# A Nanobody Against the HEPN Domain-Containing Protein of *Campylobacter concisus*

The target is a HEPN domain-containing protein from *Campylobacter concisus*, possibly one domain of a longer chain. The binder is a nanobody, a single antibody domain that reads its target through three loops, CDR1 to CDR3. Structures and changes in binding alike were computed, not measured in the lab. Residues are numbered sequentially along each chain shown.

Target sequence: MKEEELKKFHKDIFELNNAIKELSANPDSKPETINYLTKFIVLQMSGYIDKYIIYLISEFCDRKLETEEAKKFISSHTEKLTNMKSENIKSLFKKFNANWIKNISEHQWISLDEIVKTRHNVAHCKDTDIRLADYMDHFEKTVHTLKIIKNNMI

Starting design: QVQLVESGGGVVQPGRSLRLSCAASGSTFYIYAMGWYRQAPGKQRELVASITIELGYTNYADSVKGRFTISRDNSKNTMYLQMNSLKPEDTAVYYCYAKSLNVPSSSSAEDYNYWGQGTQVTVSS

The two are predicted to dock like this:
Amino acid sequence: MKEEELKKFHKDIFELNNAIKELSANPDSKPETINYLTKFIVLQMSGYIDKYIIYLISEFCDRKLETEEAKKFISSHTEKLTNMKSENIKSLFKKFNANWIKNISEHQWISLDEIVKTRHNVAHCKDTDIRLADYMDHFEKTVHTLKIIKNNMI
Amino acid sequence: QVQLVESGGGVVQPGRSLRLSCAASGSTFYIYAMGWYRQAPGKQRELVASITIELGYTNYADSVKGRFTISRDNSKNTMYLQMNSLKPEDTAVYYCYAKSLNVPSSSSAEDYNYWGQGTQVTVSS
């Protein structure tokens, strides 16, 4: 995962958030369209979390591993990560270095888990009431949590 | 500990513009959002504008949409509020604020808010 791909993914989520807000302010907008887009942005948030984690591991491997065989081994075990909730993320990073997940509160992990849980409910067609503002708050906190992990990996 | 220092307030005529600045210093790494509140005499403090640090998302009070713009300069740890088409009802003390996920010296896991001292904006003829 390259940094440019992650930036593009973020830009798409940013533009989707703006589109949902504009539609919600327009009295002619169909409520079902707003509902579909709101479900879609949560799917995108969960996907972004997965891609960010893959990016972190790829960057670490590029800086620290000397052989292409070692890089390929790690890449083959991480390139298909999906639906990463807090317990999966903690387990994964502890295999490298438990210090990488230090200085992260349980409240931060809960915000991440709300995104992943809601993504799961949407994917399984469960009736889920999603307030965009709540999930934008969860997403911002989660992305900053991933930034803390990045800083710990240096 | 985070320190926030506002500048750029003053007295202006209706329809004119001002630019507020907020410089952040200290332990800024855990800050995830910044913004501006304002308080007019006899009123409660209200959100004016906010911006998130990592994602750059902005939010504005309805009363300022289209007139005010929040922005950030990462190289200087500085946030700005561009206030155009000022009205007498924009008269208030404007406070910079920052939200932090963790406080390095605290045993609490809850978010913290930091506030600046405030800067007076007066819009009158």
């Amino acid at each position: 995962m390259k940094e440019e791909e992650l930036k593009k993914f973020h830009k798409d989520i940013f533009e989707l958030n703006n589109a949902i807000k504009e539609l919600s302010a327009n009295p002619d907008s169909k409520p079902e369209t707003i509902n579909y887009l709101t479900k879609f942005i949560v799917l995108q948030m969960s996907g972004y979390i997965d891609k960010y984690i893959i990016y972190l591991i790829s960057e670490f491997c590029d800086r620290k591993l000397e052989t292409e065989e070692a890089k390929k081994f790690i890449s083959s075990h991480t390139e298909k990560l999906t639906n990463m909730k807090s317990e999966n993320i903690k387990s994964l990073f502890k295999k490298f270095n438990a210090n990488w997940i230090k200085n992260i509160s349980e409240h931060q992990w809960i915000s991440l888990d709300e995104i992943v849980k809601t993504r799961h409910n949407v994917a399984h067609c469960k009736d889920t009431d999603i307030r965009l503002a709540d999930y934008m708050d969860h997403f911002e906190k989660t992305v900053h949590t991933l930034k803390i992990i990045k800083n710990n990996m240096i | 500990q985070v320190q926030l220092v506002e500048s750029g307030g003053g007295v202006v005529q209706p329809g004119r513009s001002l630019r507020l600045s907020c410089a952040a210093s200290g332990s800024t790494f855990y800050i995830y959002a910044m913004g501006w509140y304002r308080q007019a005499p006899g009123k409660q403090r209200e959100l004016v504008a906010s911006i998130t640090i990592e994602l750059g998302y902005t939010n504005y009070a309805d009363s300022v949409k289209g007139r005010f713009t929040i922005s950030r300069d990462n190289s200087k740890n500085t946030m700005y509020l561009q206030m155009n088409s000022l009205k007498p009802e924009d008269t208030a003390v404007y406070y910079c604020y920052a939200k932090s996920l963790n406080v390095p010296s605290s045993s609490s896991a809850e978010d913290y808010n930091y506030w600046g001292q405030g800067t007076q904006v007066t819009v009158s003829s």

In its modelled pose, the starting design lay across target helices. From CDR1, the binder's Tyr32 packed on the target's Lys141 and His144, while Phe29 and Tyr30 reached Ile148. In CDR2, Leu55 sat among His10, Phe139, Glu140 and Val143, Glu54 lay against Val143 and Lys147, and Tyr57 covered Phe14 and Met136. In CDR3, Leu101 packed on Gln108, Lys141 and His144, and Asp111 formed a salt bridge with Lys141. Each variant below changed the best design so far, called the working design.

1. Tyr32 to Glu in the binder: predicted to be a poorer binder than the working design, which stayed unchanged. Tyr32, in CDR1, had packed on the target's Lys141 and His144; Glu32 could not be placed with confidence. Losing the aromatic ring and bringing a negative charge near the target's acidic Glu140 may both have counted against it.

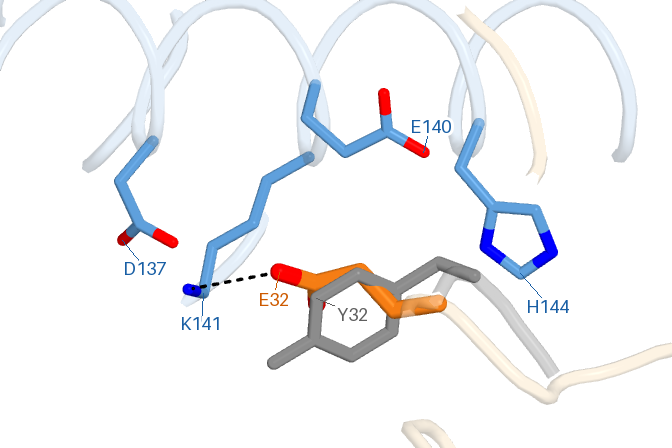
Tyr32 to Glu, with the old side chain in gray, the new one in orange and target residues Asp137, Glu140, Lys141 and His144 in blue. Throughout, dashed lines are the polar contacts of just the one model drawn; a bond that most other predictions lack is treated as absent in the text.

2. With Phe29 to Leu, Ile31 to Leu, Thr52 to Ile and Gly56 to Glu together, the association with the target was predicted to deteriorate greatly, and none was kept. Phe29 had packed on the target's Ile148 and Asn151, and Thr52 had hydrogen-bonded to Glu140. Isoleucine has no hydroxyl to repeat that bond, but the model gave no reliable placement for the new residues, and four simultaneous swaps cannot be told apart.

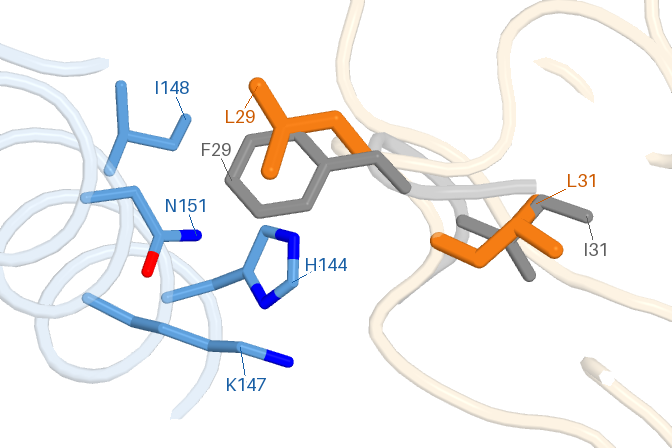
Phe29 to Leu and Ile31 to Leu, with target residues His144, Lys147, Ile148 and Asn151.

3. In the Phe29 to Leu variant, recognition of the target was predicted to be improved over the working design, so Leu29 was carried forward. The backbone hydrogen bond from position 29 to the target's His144 survived, while the packing on Ile148 and Asn151 disappeared. The listed contacts therefore do not explain the gain. They do suggest that this swap was not what spoiled the previous combination.

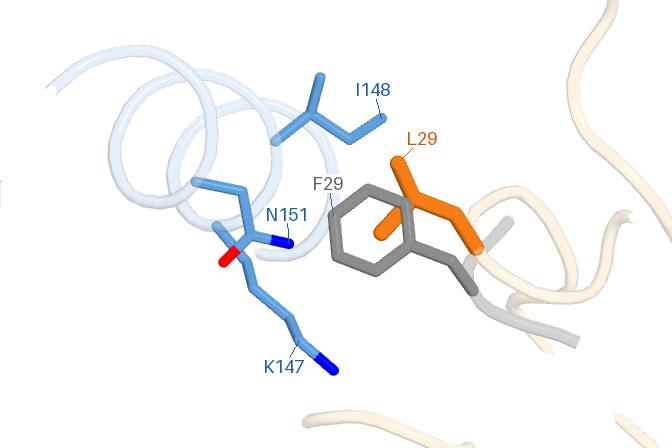
Phe29 to Leu, with target residues Lys147, Ile148 and Asn151.

4. Leu55 to His appeared, by prediction, to impair binding to the target severely, and Leu55 was retained. This CDR2 leucine had packed on the target's His10, Phe139, Glu140 and Val143, with a backbone hydrogen bond to Glu140. No dependable pose emerged for His55. A plausible reason is that the more polar histidine suits the greasy surface of Phe139 and Val143 less well.

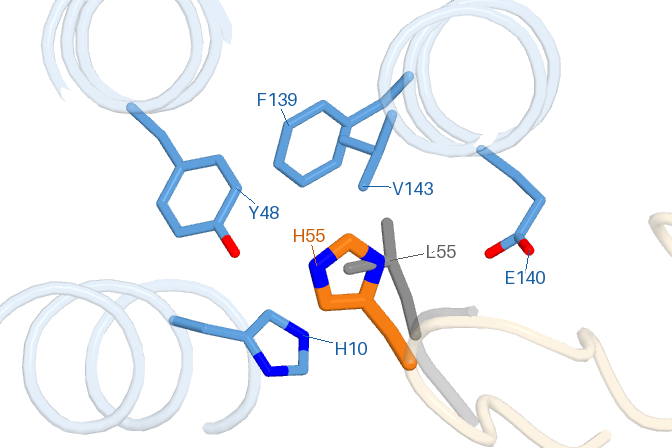
Leu55 to His, laid onto the earlier design's pose, with target residues His10, Tyr48, Phe139, Glu140 and Val143.

5. Tyr30 to Leu with Asn102 to Pro in the binder: expected to be a poorer binder than the working design, so neither swap was kept. Tyr30 had packed on the target's Ile148, whereas Leu30 made only slight contact with Ile148 and His144. Position 102 remained at the margin, and Ala109 and Asp111 gained hydrogen bonds to His107. The smaller, non-aromatic Leu30 may have given up useful surface, though the pair was not separated.

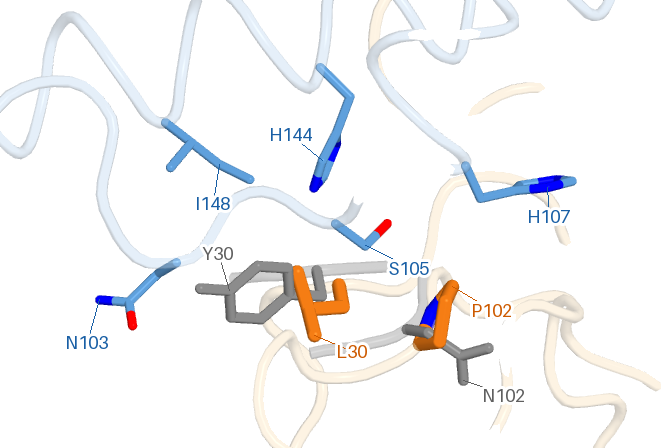
Tyr30 to Leu and Asn102 to Pro, with target residues Asn103, Ser105, His107, His144 and Ile148.

6. With Glu54 to Tyr, the association of the binder with the target was predicted to deteriorate sharply, and Glu54 stayed. This CDR2 glutamate had paired with the target's Lys147 in a salt bridge, hydrogen-bonded to His144 and packed on Val143. The pose of Tyr54 was uncertain. Tyrosine is normally uncharged, so it cannot replace the salt bridge, a likely part of the loss.

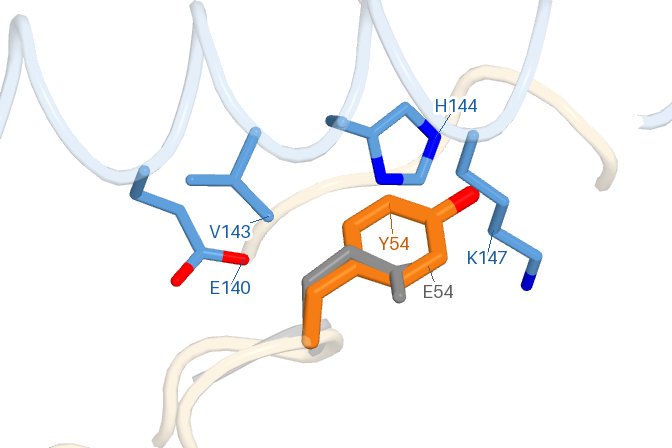
Glu54 to Tyr, laid onto the earlier design's pose, with target residues Glu140, Val143, His144 and Lys147.

7. In the variant combining Ala33 to Lys, Asn102 to Pro, Val103 to Thr and Ala109 to Lys, recognition of the target was predicted to be improved over the working design; all four swaps were carried forward. Ala33 had made no lasting contact, but Lys33 formed salt bridges with the target's Asp137 and Glu140. The three CDR3 swaps changed little directly. Opposite charges at position 33 are a reasonable explanation, though not an isolated one.

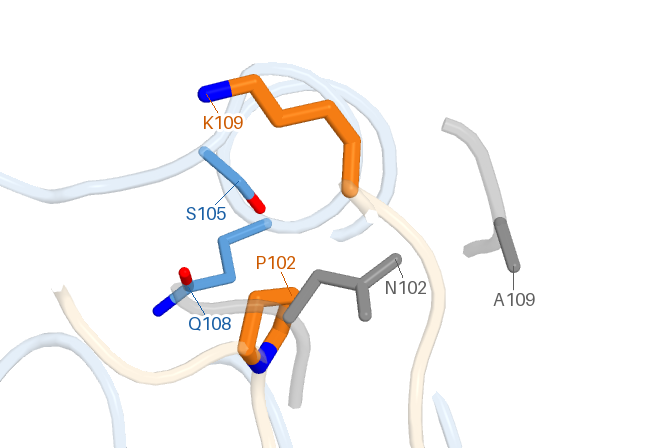
Asn102 to Pro and Ala109 to Lys, with target residues Ser105 and Gln108.

8. Tyr30 to Asn, Thr103 to Arg, Ser107 to Arg and Lys109 to Ala together appeared, by prediction, to impair binding to the target, and the working design stood. Asn30 exchanged packing on the target's Ile148 for a hydrogen bond to His144, and neither arginine found a stable partner. Tyr32 lost its hydrogen bond to Asp137, while CDR2 gained several to Glu140. These mixed changes do not settle the cause.

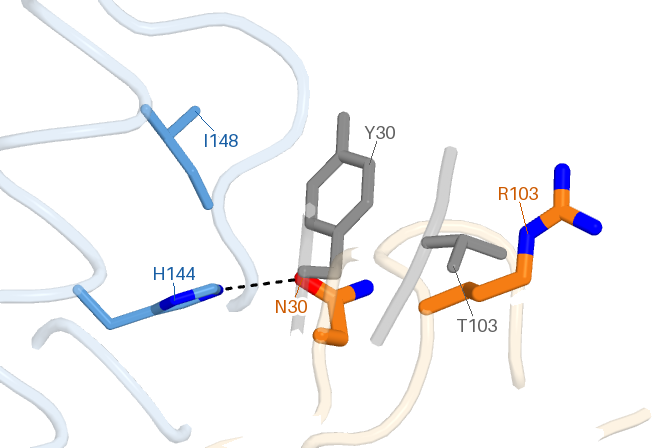
Tyr30 to Asn and Thr103 to Arg, with target residues His144 and Ile148.

9. Tyr32 to Ile with Tyr57 to Phe in the binder: computed to be a poorer binder than the working design, and both tyrosines stayed. Ile32 still packed on the target's Lys141 and His144 but lost the contacts with Asp137 and Glu140. Phe57 kept its packing on His10, Phe14 and Met136 but, without a hydroxyl, lost the hydrogen bond to His10's backbone. That missing bond may have contributed; the two swaps were not separated.

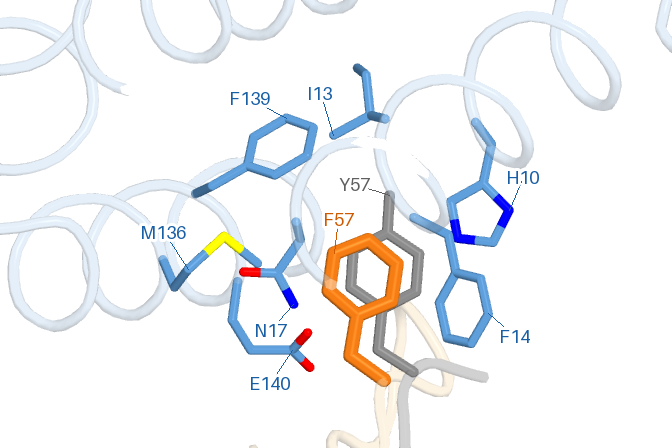
Tyr57 to Phe, with target residues His10, Ile13, Phe14, Asn17, Met136, Phe139 and Glu140.

10. With Tyr32 to Phe and Thr52 to Tyr, the association of the binder with the target was predicted to improve, and both swaps were carried forward. Phe32 packed on the target's Asp137, Glu140 and Lys141, giving up a hydrogen bond to Asp137. Tyr52 added packing on Met136 and Asp137 and hydrogen-bonded to Asp137's side chain and backbone. The larger, aromatic yet polar Tyr52 plausibly helped, although the swaps came as a pair.

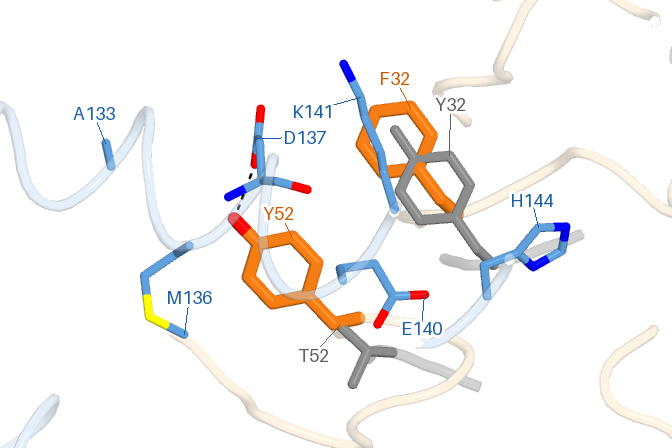
Tyr32 to Phe and Thr52 to Tyr, with target residues Ala133, Met136, Asp137, Glu140, Lys141 and His144.

11. In the variant with Leu29 to Tyr, Tyr30 to Phe, Phe32 to Glu and Ile53 to Glu, recognition of the target was predicted to be far poorer than in the working design, and none was kept. Phe32 had packed beside the target's Asp137 and Glu140, and Ile53's backbone had bonded to Glu140. The new side chains had no trustworthy placement. Two added negative charges near those acids probably invited repulsion, but the swaps were not tested apart here.

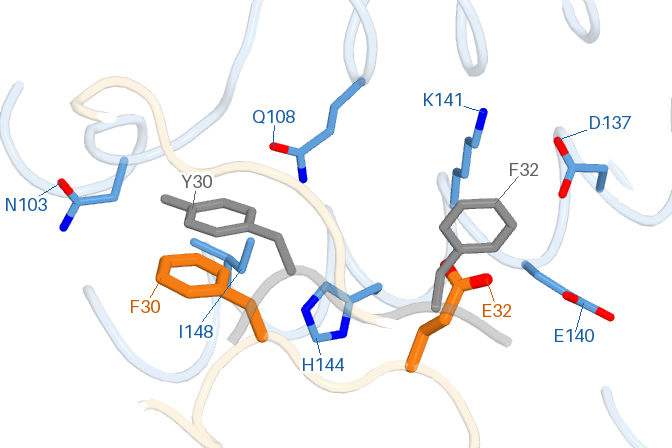
Phe32 to Glu and Tyr30 to Phe, with target residues Asn103, Gln108, Asp137, Glu140, Lys141, His144 and Ile148.

12. Phe32 to Leu, Glu54 to His, Tyr57 to Arg and Pro104 to Tyr together appeared, by prediction, to impair binding to the target severely, and the working design was unchanged. Glu54 had held the target's Lys147 by a salt bridge, Tyr57 had covered His10, Ile13, Phe14, Met136 and Phe139, and Pro104 had packed on Asn103. The variant's pose was too uncertain to read. Losing the negative charge at 54 may have hurt, but blame cannot be divided.

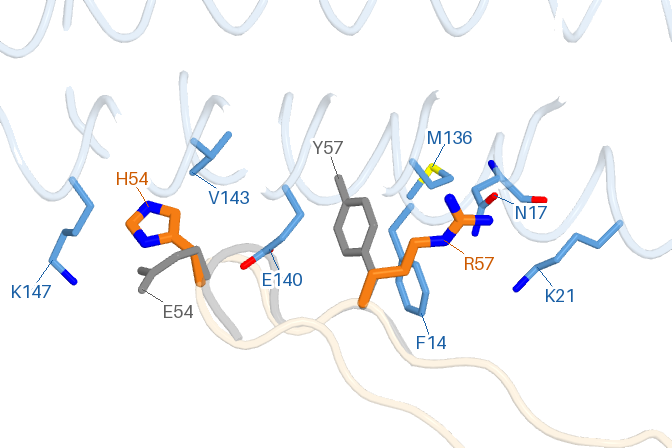
Glu54 to His and Tyr57 to Arg, laid onto the earlier design's pose, with target residues Phe14, Asn17, Lys21, Met136, Glu140, Val143 and Lys147.

13. Lys33 to Ser with Tyr52 to Thr in the binder: predicted to be a much poorer binder than the working design, so both residues stayed. Ser33 made no steady contact where Lys33 had a salt bridge with the target's Asp137. Thr52 held on to Glu140 but lost Tyr52's contacts with Met136 and Asp137. Removing a positive charge and an aromatic ring beside Asp137 is a likely joint cause.

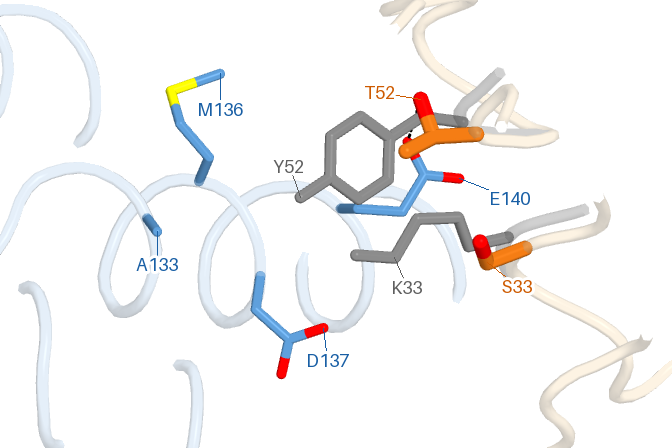
Tyr52 to Thr and Lys33 to Ser, with target residues Ala133, Met136, Asp137 and Glu140.

14. With Tyr30 to Gln, Leu55 to Trp, Pro104 to Tyr and Asp111 to Glu, the association of the binder with the target was predicted to deteriorate greatly, and none was kept. Tyr30 had hydrogen-bonded to the backbone of the target's Asn103, Leu55 had packed on Phe139, Glu140 and Val143, and Asp111 had paired with Lys141. The replacements could not be positioned reliably. Tryptophan may be too bulky for Leu55's site, but the combination leaves this unproven.

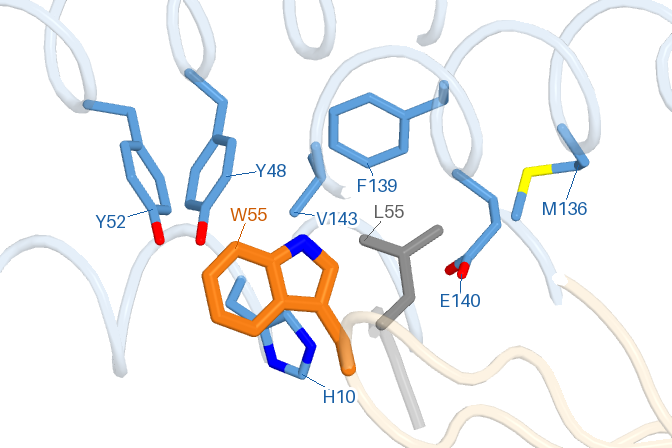
Leu55 to Trp, laid onto the earlier design's pose, with target residues His10, Tyr48, Tyr52, Met136, Phe139, Glu140 and Val143.

15. In the Tyr30 to Leu and Leu55 to Ile variant, recognition of the target was predicted to be poorer than in the working design, and neither swap was kept. Ile55 reproduced Leu55's listed contacts with the target's His10, Phe139, Glu140 and Val143. Leu30, lacking a hydroxyl, lost Tyr30's hydrogen bond to Asn103's backbone, which may explain part of the decline. Ile53's backbone bond to Glu140 also vanished.

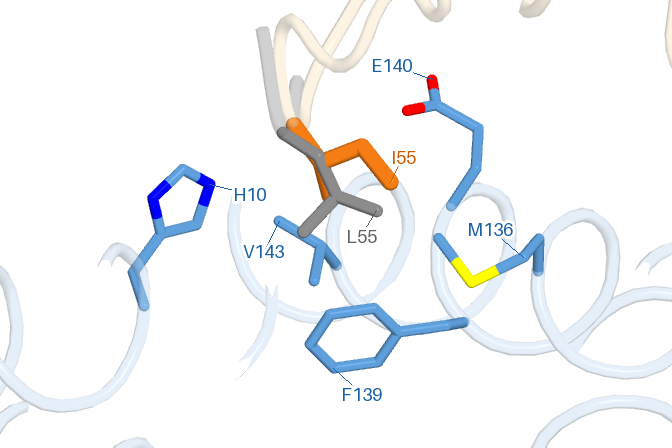
Leu55 to Ile, with target residues His10, Met136, Phe139, Glu140 and Val143.

The best design overall was the one reached with Phe32 and Tyr52, which also carries Leu29, Lys33, Pro102, Thr103 and Lys109. Its interface was modelled with confidence, and its predicted binding was far better than the starting design's. Whether it binds in reality is unknown.

Final design: QVQLVESGGGVVQPGRSLRLSCAASGSTLYIFKMGWYRQAPGKQRELVASIYIELGYTNYADSVKGRFTISRDNSKNTMYLQMNSLKPEDTAVYYCYAKSLPTPSSSSKEDYNYWGQGTQVTVSS

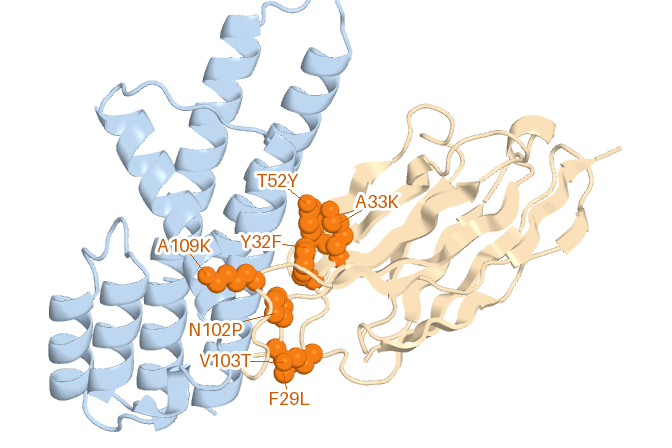
The whole final complex, with the target in pale blue, the binder in pale orange and the side chains that differ from the start as orange spheres.

**What this target wants from a binder**

The predictions favor a binder that matches an acidic patch, Asp137 and Glu140, lying beside basic Lys141 and Lys147. Toward the acids, they favor a lysine at binder position 33 and a tyrosine at 52, though each arrived with other swaps and the two were lost together. Position 32 seems to want an aromatic side chain: glutamate did poorly there alone, and isoleucine and leucine did poorly in combinations. Toward Lys147, glutamate at 54 is favored, since tyrosine failed alone and histidine failed in company. Asp111 faces Lys141 with a suitable charge, but its only replacement, glutamate, was tested among other swaps.

Leucine is the favored choice at 55, against Phe139 and Val143. Histidine was clearly worse there; the evidence against tryptophan and isoleucine is less direct. Tyrosine at 57 offers both aromatic packing and a hydrogen bond to His10's backbone, and tyrosine at 30 outlasted every replacement, though always in mixed variants. Leucine at 29 is favored over phenylalanine for reasons the contacts do not show. Above all, the predictions advise against placing negative charge at position 32, close to the target's acids, or giving up the negative charge at 54 that meets its lysine.